# Minibinder design against a Chitinophaga SCP2 domain-containing protein

Target, an SCP2 domain-containing protein from Chitinophaga: MTKTLYYPFMDTLMYAFPPTFKDVPANEGTVVSMIITTDIGGRWNIIRDVHNWTLDKQPDIRADASITLDPVTAWKLFSKSWHLADVTDKVTINGNVQLGEQALKMVSVMA

Starting binder: RSRRRLEELEEEFLRVSRESSRRLERAVNEEEYLANLEESAARNFRLLRKYFELEQGDDEYEQDEIDKQGERFIKFIRKLR

Predicted structure:
């Protein structure tokens, strides 16, 4: 899978990132990041303002929580080939674990 | 089934994706945002399915899985409302 397909596909889906955090309490200025590695991936951040989260794509912002996964793992989550145990071993959560686990829900399959 | 058709589809996907991002960024409220996201996600999965049909050809099982994944993501977006 090439960057010309992978990035635009994932970028559109990442617009679900802010509403996934709709009911998650956080201080203004809190940053949660999702990082898909290598040159075919990218970085998506959500930044808390007073009541809402806003999608941001700055590559070097400091995050209070981040999840990092490779492009294959992210794709497997969206293709039903994913098992919960596989995600745990292939996803790195840094910083605030509760915020990181909330971000993981966005990329996981919810029936 | 040519490599050129796959490249043309990739270019269309980029163009449609940029249009979708622009609409999502211009949305004035959450209801409009989520409606646009649902539409954009549905289109993403349809284009993805078409891409793999051209690339792989005869794997109906994989295309069916793409359709099912799209349905789950759309259902997820609808629950956010």
């Amino acid at each position: 899978m090439t960057k010309t397909l992978y990035y635009p596909f994932m970028d559109t889906l990442m617009y679900a990132f802010p509403p996934t955090f709709k009911d998650v309490p956080a201080n203004e200025g809190t940053v949660v990041s999702m990082i898909i590695t290598t040159d075919i991936g990218g970085r998506w951040n959500i930044i808390r303002d007073v009541h809402n989260w806003t999608l941001d794509k700055q590559p070097d912002i400091r995050a209070d929580a981040s999840i990092t996964l490779d492009p294959v793992t992210a794709w497997k989550l969206f293709s039903k080939s994913w098992h919960l145990a596989d995600v745990t071993d292939k996803v790195t959560i840094n910083g605030n674990v509760q915020l990181g686990e909330q971000a993981l829900k966005m990329v996981s399959v919810m029936a | 089934r040519s490599r050129r058709r796959l490249e043309e589809l990739e270019e269309e996907f980029l163009r449609v994706s940029r249009e979708s991002s622009r609409r999502l960024e211009r949305a004035v409220n959450e209801e409009e945002y989520l409606a646009n996201l649902e539409e954009s996600a549905a289109r993403n999965f349809r284009l993805l399915r078409k891409y793999f049909e051209l690339e792989q050809g005869d794997d109906e099982y994989e295309q069916d899985e793409i359709d099912k994944q799209g349905e789950r993501f759309i259902k997820f977006i609808r629950k956010l409302r």

All structures and outcomes here are computed predictions, not measurements.

Design 1. Relative to the starting binder, the first template, Y33E+Q69K+F73Y seems to strongly disfavor complex formation. In the template, Tyr33 on helix 2 hydrogen-bonds to the backbone of target Tyr15 and packs against target Tyr15 and Pro19. On helix 3, Gln69 meets target Ser79, and Phe73 meets target Leu13 and Phe78. The mutant has no reliable placement, so the cause is unclear.

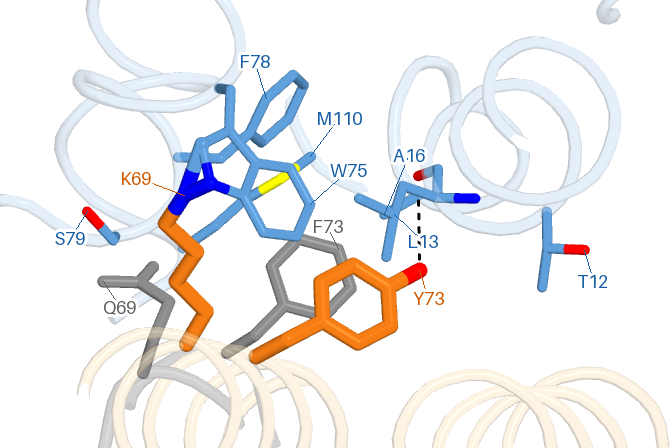
Q69K and F73Y near target Leu13, Phe78 and Ser79, with old side chains gray, new ones orange and target residues blue. These views use one predicted model apiece and draw its polar contacts as dashes; the text counts only contacts that most of the models share.

Design 2. For F13L+L24F, the predicted call is little change in binding. On helix 1, Leu13 keeps the contacts with target Leu5 and Phe9, and Phe24 still rests on target Tyr15. Both positions stay hydrophobic, which may suffice, although Ser17 and Glu25 lose their hydrogen bonds to the target.

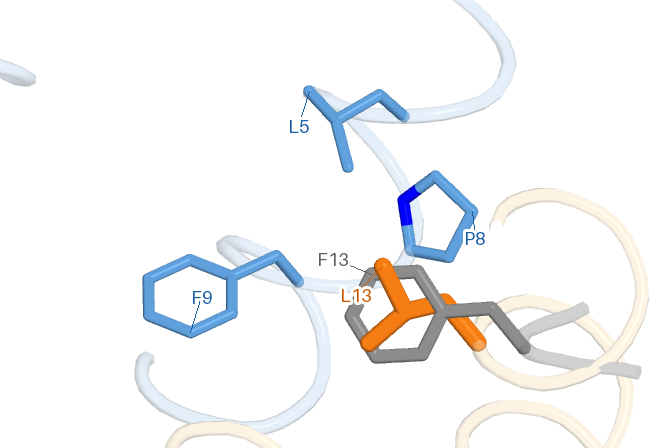
F13L near target Leu5, Pro8 and Phe9.

Design 3. Our model suggests that F13V+F52I hardly affects recognition of the target. The smaller Val13 keeps target Leu5 and trades target Phe9 for Pro8. On helix 2, Ile52 lets go of target Met1 and Trp75, so neither original ring appears essential.

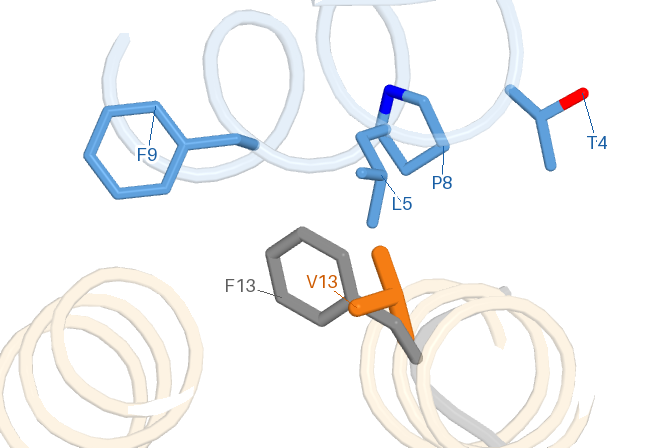
F13V near target Leu5, Pro8 and Phe9.

Design 4. Compared with the template, S21L+F45M seems to disfavor complex formation. Leu21 touches target Tyr15 as serine did, but Met45 on helix 2 keeps only target Phe9 and loses target Leu13. A flexible chain may fill this hydrophobic patch less well than a ring. Ser17 and Asn44 also lose hydrogen bonds to the target backbone.

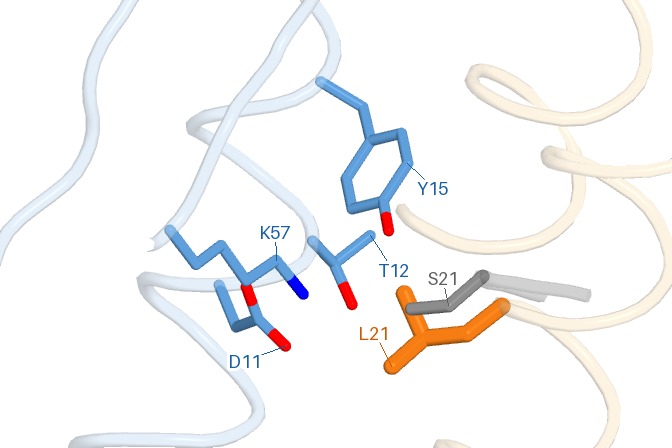
S21L near target Asp11, Thr12 and Tyr15.

Design 5. Y33L+F45L+R72E is predicted to reduce binding. Leu33 keeps target Pro19 but loses both packing and hydrogen bonding with target Tyr15, and Leu45 only grazes target Phe9. On helix 3, Glu72 gains a salt bridge to target Lys80, apparently too little to offset the loss of two rings.

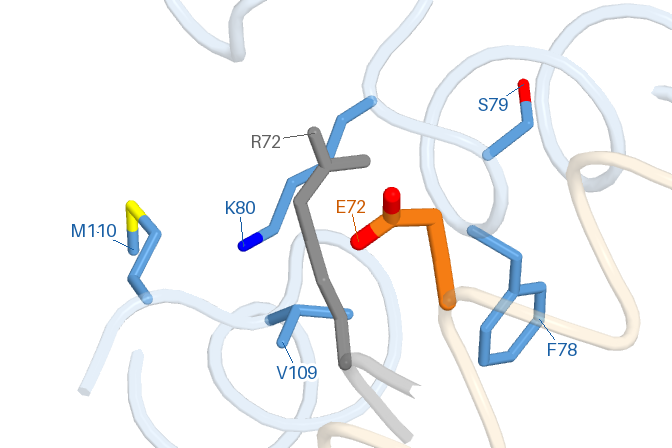
R72E near target Ser79 and Lys80.

Design 6. Our model suggests that L14I+E25R leaves recognition about the same. On helix 1, Ile14 packs against target Thr4, where leucine only brushed target Pro8. Arg25 gives up glutamate's hydrogen bond and most of its packing with target Tyr15. These changes may be minor, or may cancel.

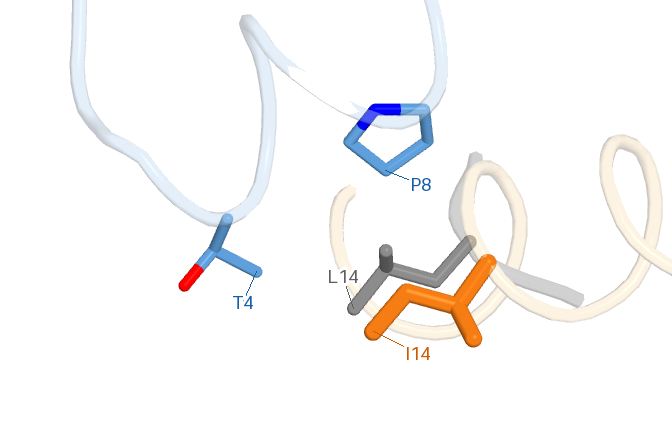
L14I near target Thr4 and Pro8.

Design 7. Against the template, Y33R+Q69G+F76L seems to disfavor the complex. Arg33 finds no lasting target contact, and Gly69, lacking a side chain, nearly loses target Ser79. On helix 3, Leu76 meets target Val109 instead of Thr20 and Met106. Losing Tyr33 is a plausible cause, though it is not isolated.

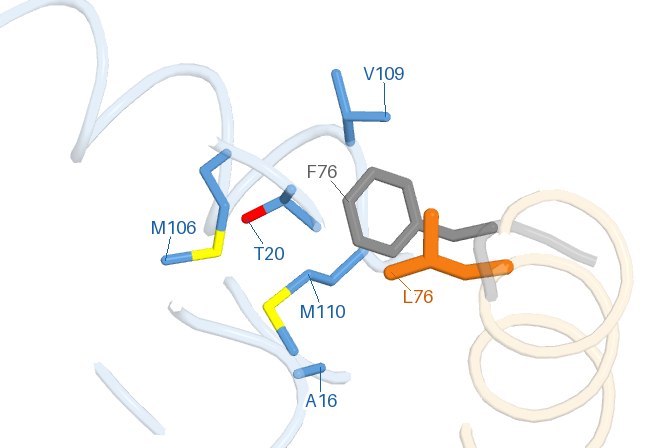
F76L near target Thr20, Met106 and Val109.

Design 8. The predicted call for Y33H+L48Q is reduced binding. His33 reproduces tyrosine's contacts, and Gln48 on helix 2 still lies against target Phe9 and Trp75, so the mutated residues' contacts do not explain the result. Elsewhere, Ser17 and Asn44 lose their hydrogen bonds to the target backbone.

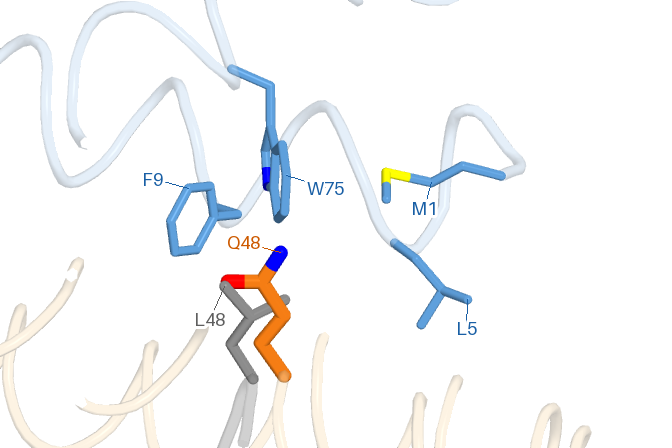
L48Q near target Phe9 and Trp75.

Design 9. Our model suggests that E10R+L48E has little effect on recognition. Arg10 on helix 1 packs against target Thr4 and Leu5, where glutamate made only glancing contact. Glu48 leaves target Phe9 and Trp75 for Met1. Position 48 can apparently take a charge, at least alongside Arg10.

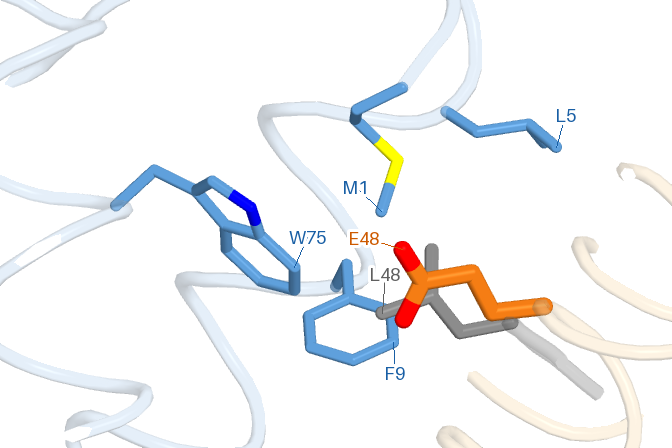
L48E near target Met1, Phe9 and Trp75.

Design 10. Relative to the template, E10T+L14F seems to leave complex formation largely unaffected. Thr10 reaches target Leu5, and the larger Phe14 covers target Thr4 and Pro8, while Phe45 loses target Leu13. Extra packing near the target's N-terminus appears to offer little net benefit.

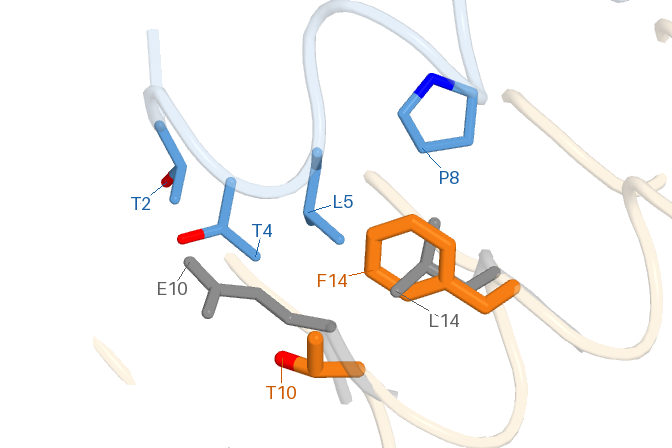
E10T and L14F near target Thr4, Leu5 and Pro8.

Design 11. S17L+Y33S is predicted to reduce binding sharply. Leucine cannot make Ser17's side-chain hydrogen bond to the backbone of target Pro8, and serine is far too short to replace the Tyr33 ring. The complex is too uncertain to assign new contacts or to separate the two effects.

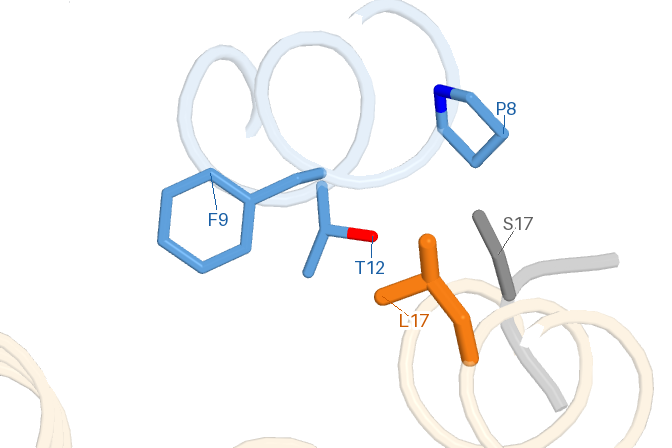
S17L near target Pro8, Phe9 and Thr12.

Design 12. Our model suggests that E10N+F13Y hinders recognition. Asn10 touches target Thr4. Tyr13 hydrogen-bonds to the backbone of target Leu5 and Phe9, but its packing moves from target Phe9 to Pro8, and Ser17 and Asn44 lose their backbone bonds to the target. A hydroxyl may suit this spot less well than the nonpolar residues tried there.

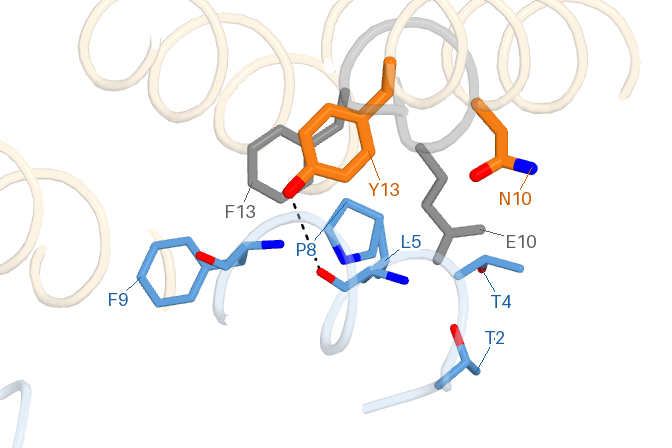
F13Y and E10N near target Thr4, Leu5, Pro8 and Phe9.

Design 13. Compared with the template, N44L+F73Y seems to favor complex formation, and it becomes the new template. Leu44 on helix 2 gives up a hydrogen bond to the backbone of target Phe9 but keeps packing on target Phe9 and Thr12, a surface that plausibly suits a nonpolar chain. Tyr73 packs against target Leu13 and Ala16 and adds a hydrogen bond to that leucine's backbone. Either mutation could be responsible. F73Y also appears in design 1, so its effect may depend on the accompanying mutations.

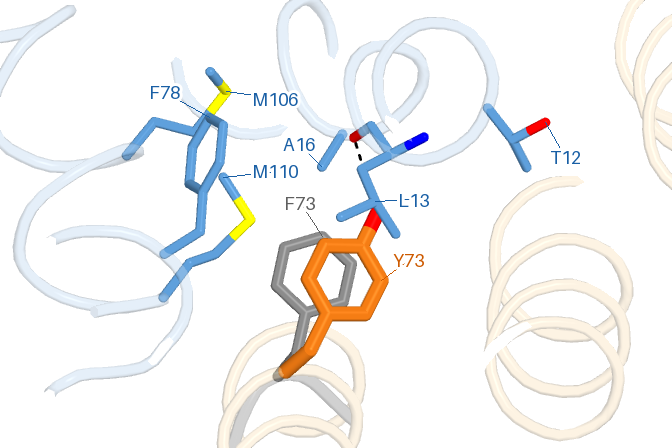
F73Y near target Leu13, Ala16 and Phe78.

Design 14. For S17Y+S21K, the predicted call is enhanced binding, and both mutations join the template. Tyr17 replaces serine's hydrogen bonds to target Pro8 and Thr12 with one to target Asp11, and packs against target Pro8 and Asp11. Lys21 leaves target Tyr15 and sits near the like-charged target Lys57. Tyrosine's longer reach is the likelier source of the gain, though it is not tested alone.

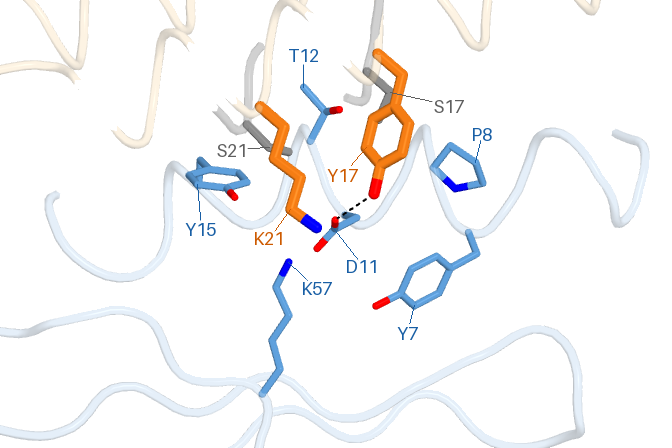
S17Y and S21K near target Pro8, Asp11, Tyr15 and Lys57.

Design 15. Our model suggests that L24I+E65D+F76L enhances recognition, and all three mutations are carried forward. Ile24 stays on target Tyr15. Asp65 on helix 3 keeps the hydrogen bond to target Ser81 and adds contact with target Ser79. Leu76 moves from target Met106 to Thr20 and Met110, while Arg72 picks up target Ala111 and Leu80 picks up target Thr20. The shorter side chains may let helix 3 settle more snugly.

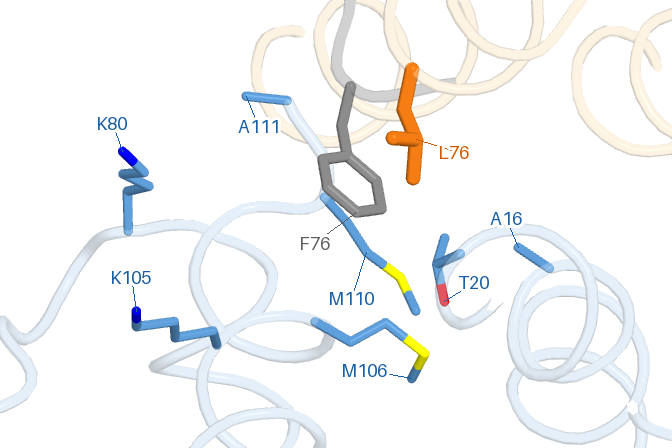
F76L near target Thr20, Met106 and Met110.

Design 16. Relative to the updated template, E30S+L37A seems to disfavor complex formation. On helix 2, Glu30 only skims target Pro19, whereas Leu37 packs against target Tyr15 and Ala16. Neither replacement holds a target contact. The lost leucine packing probably matters more.

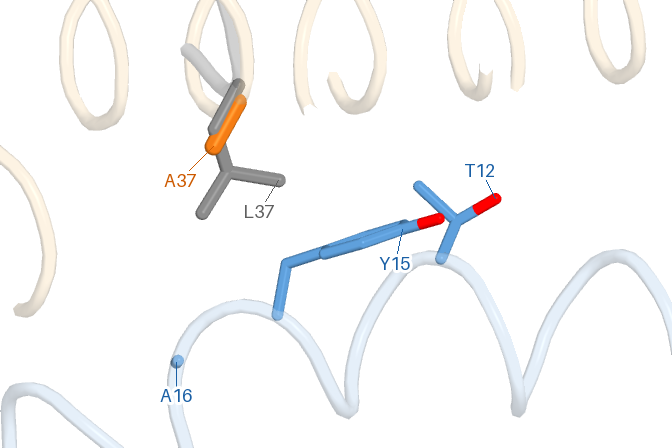
L37A near target Thr12, Tyr15 and Ala16.

Design 17. Y33R+Q69G+Y73T is predicted to reduce binding. Arg33 again fails to engage the target. Gly69 loses most of glutamine's packing on target Phe9, Phe78 and Ser79. Thr73 makes only faint contact with target Leu13 and Met110 and loses the backbone hydrogen bond, probably because it is too short.

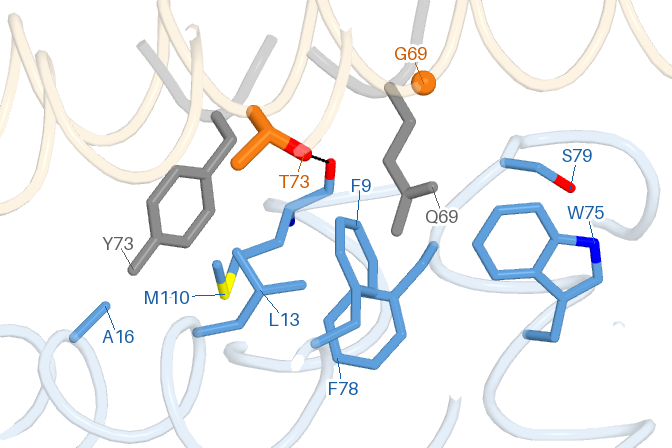
Y73T and Q69G near target Leu13, Phe78, Ser79 and Met110.

Design 18. Our model suggests that E25K+L37Q greatly hinders recognition. Lys25 touches target Tyr15 without the hydrogen bond. Gln37 loses target Ala16 and bonds to the backbone of target Thr12 and Leu13, and the binder shifts on the target. Since design 6 tolerates a positive charge at 25, the polar residue at 37 is the likelier cause.

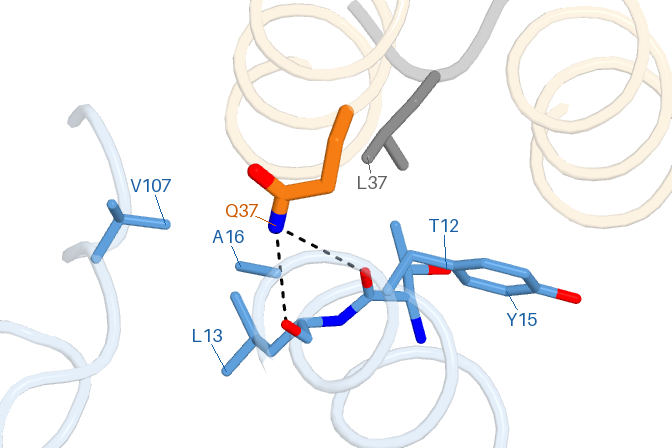
L37Q near target Thr12, Leu13, Tyr15 and Ala16.

Design 19. Against the template, L76R+L80F seems to disfavor the complex. Arg76 trades packing on target Thr20 and Met110 for a hydrogen bond to the backbone of target Lys105. Phe80 keeps leucine's contacts with target Pro19 and Thr20, which points to the lost nonpolar packing at 76 as the probable cost.

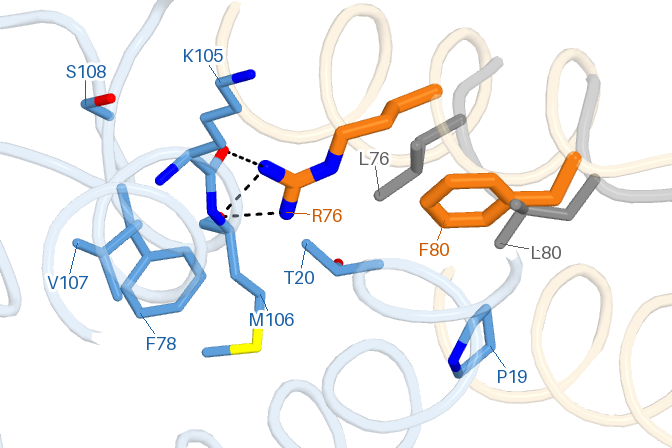
L76R and L80F near target Pro19, Thr20 and Lys105.

The best overall is design 15, which carries S17Y+S21K+L24I+N44L+E65D+F73Y+F76L and is predicted to bind far better than the start. Its modelled interface is confident, with Lys21 now forming a salt bridge to target Asp11.

Final binder: RSRRRLEELEEEFLRVYRESKRRIERAVNEEEYLANLEESAARLFRLLRKYFELEQGDDEYEQDDIDKQGERYIKLIRKLR

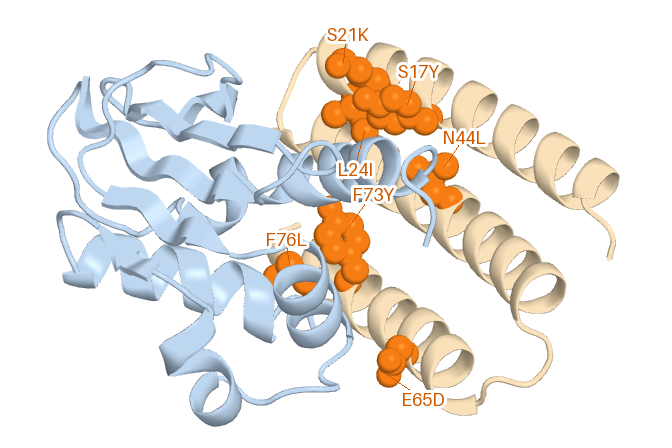
The final complex, with the target pale blue, the binder pale orange and side chains that differ from the start as orange spheres.

The predictions favor nonpolar packing along the target surface from Phe9 to Thr20, supported by tyrosines that both pack and hydrogen-bond. On binder helix 2, they favor Tyr33 against target Tyr15 and Pro19, Leu37 against target Tyr15 and Ala16, Leu44 against target Thr12, and Phe45 against target Phe9 and Leu13. Every design replacing Tyr33, Leu37 or Phe45 fares worse, though always with other mutations present.

On the flanking helices, they favor Tyr17 reaching target Asp11, Tyr73 bonding to the backbone of target Leu13, and Leu76 against target Thr20 and Met110, with Gln69 and Asp65 beside target Ser79. Binder positions 10, 14 and 52 look permissive, and 13 accepts several nonpolar residues.

The predictions argue against shrinking the central hydrophobic side chains, placing glycine at 69, or putting polar residues at 37 and 76, even where these add hydrogen bonds.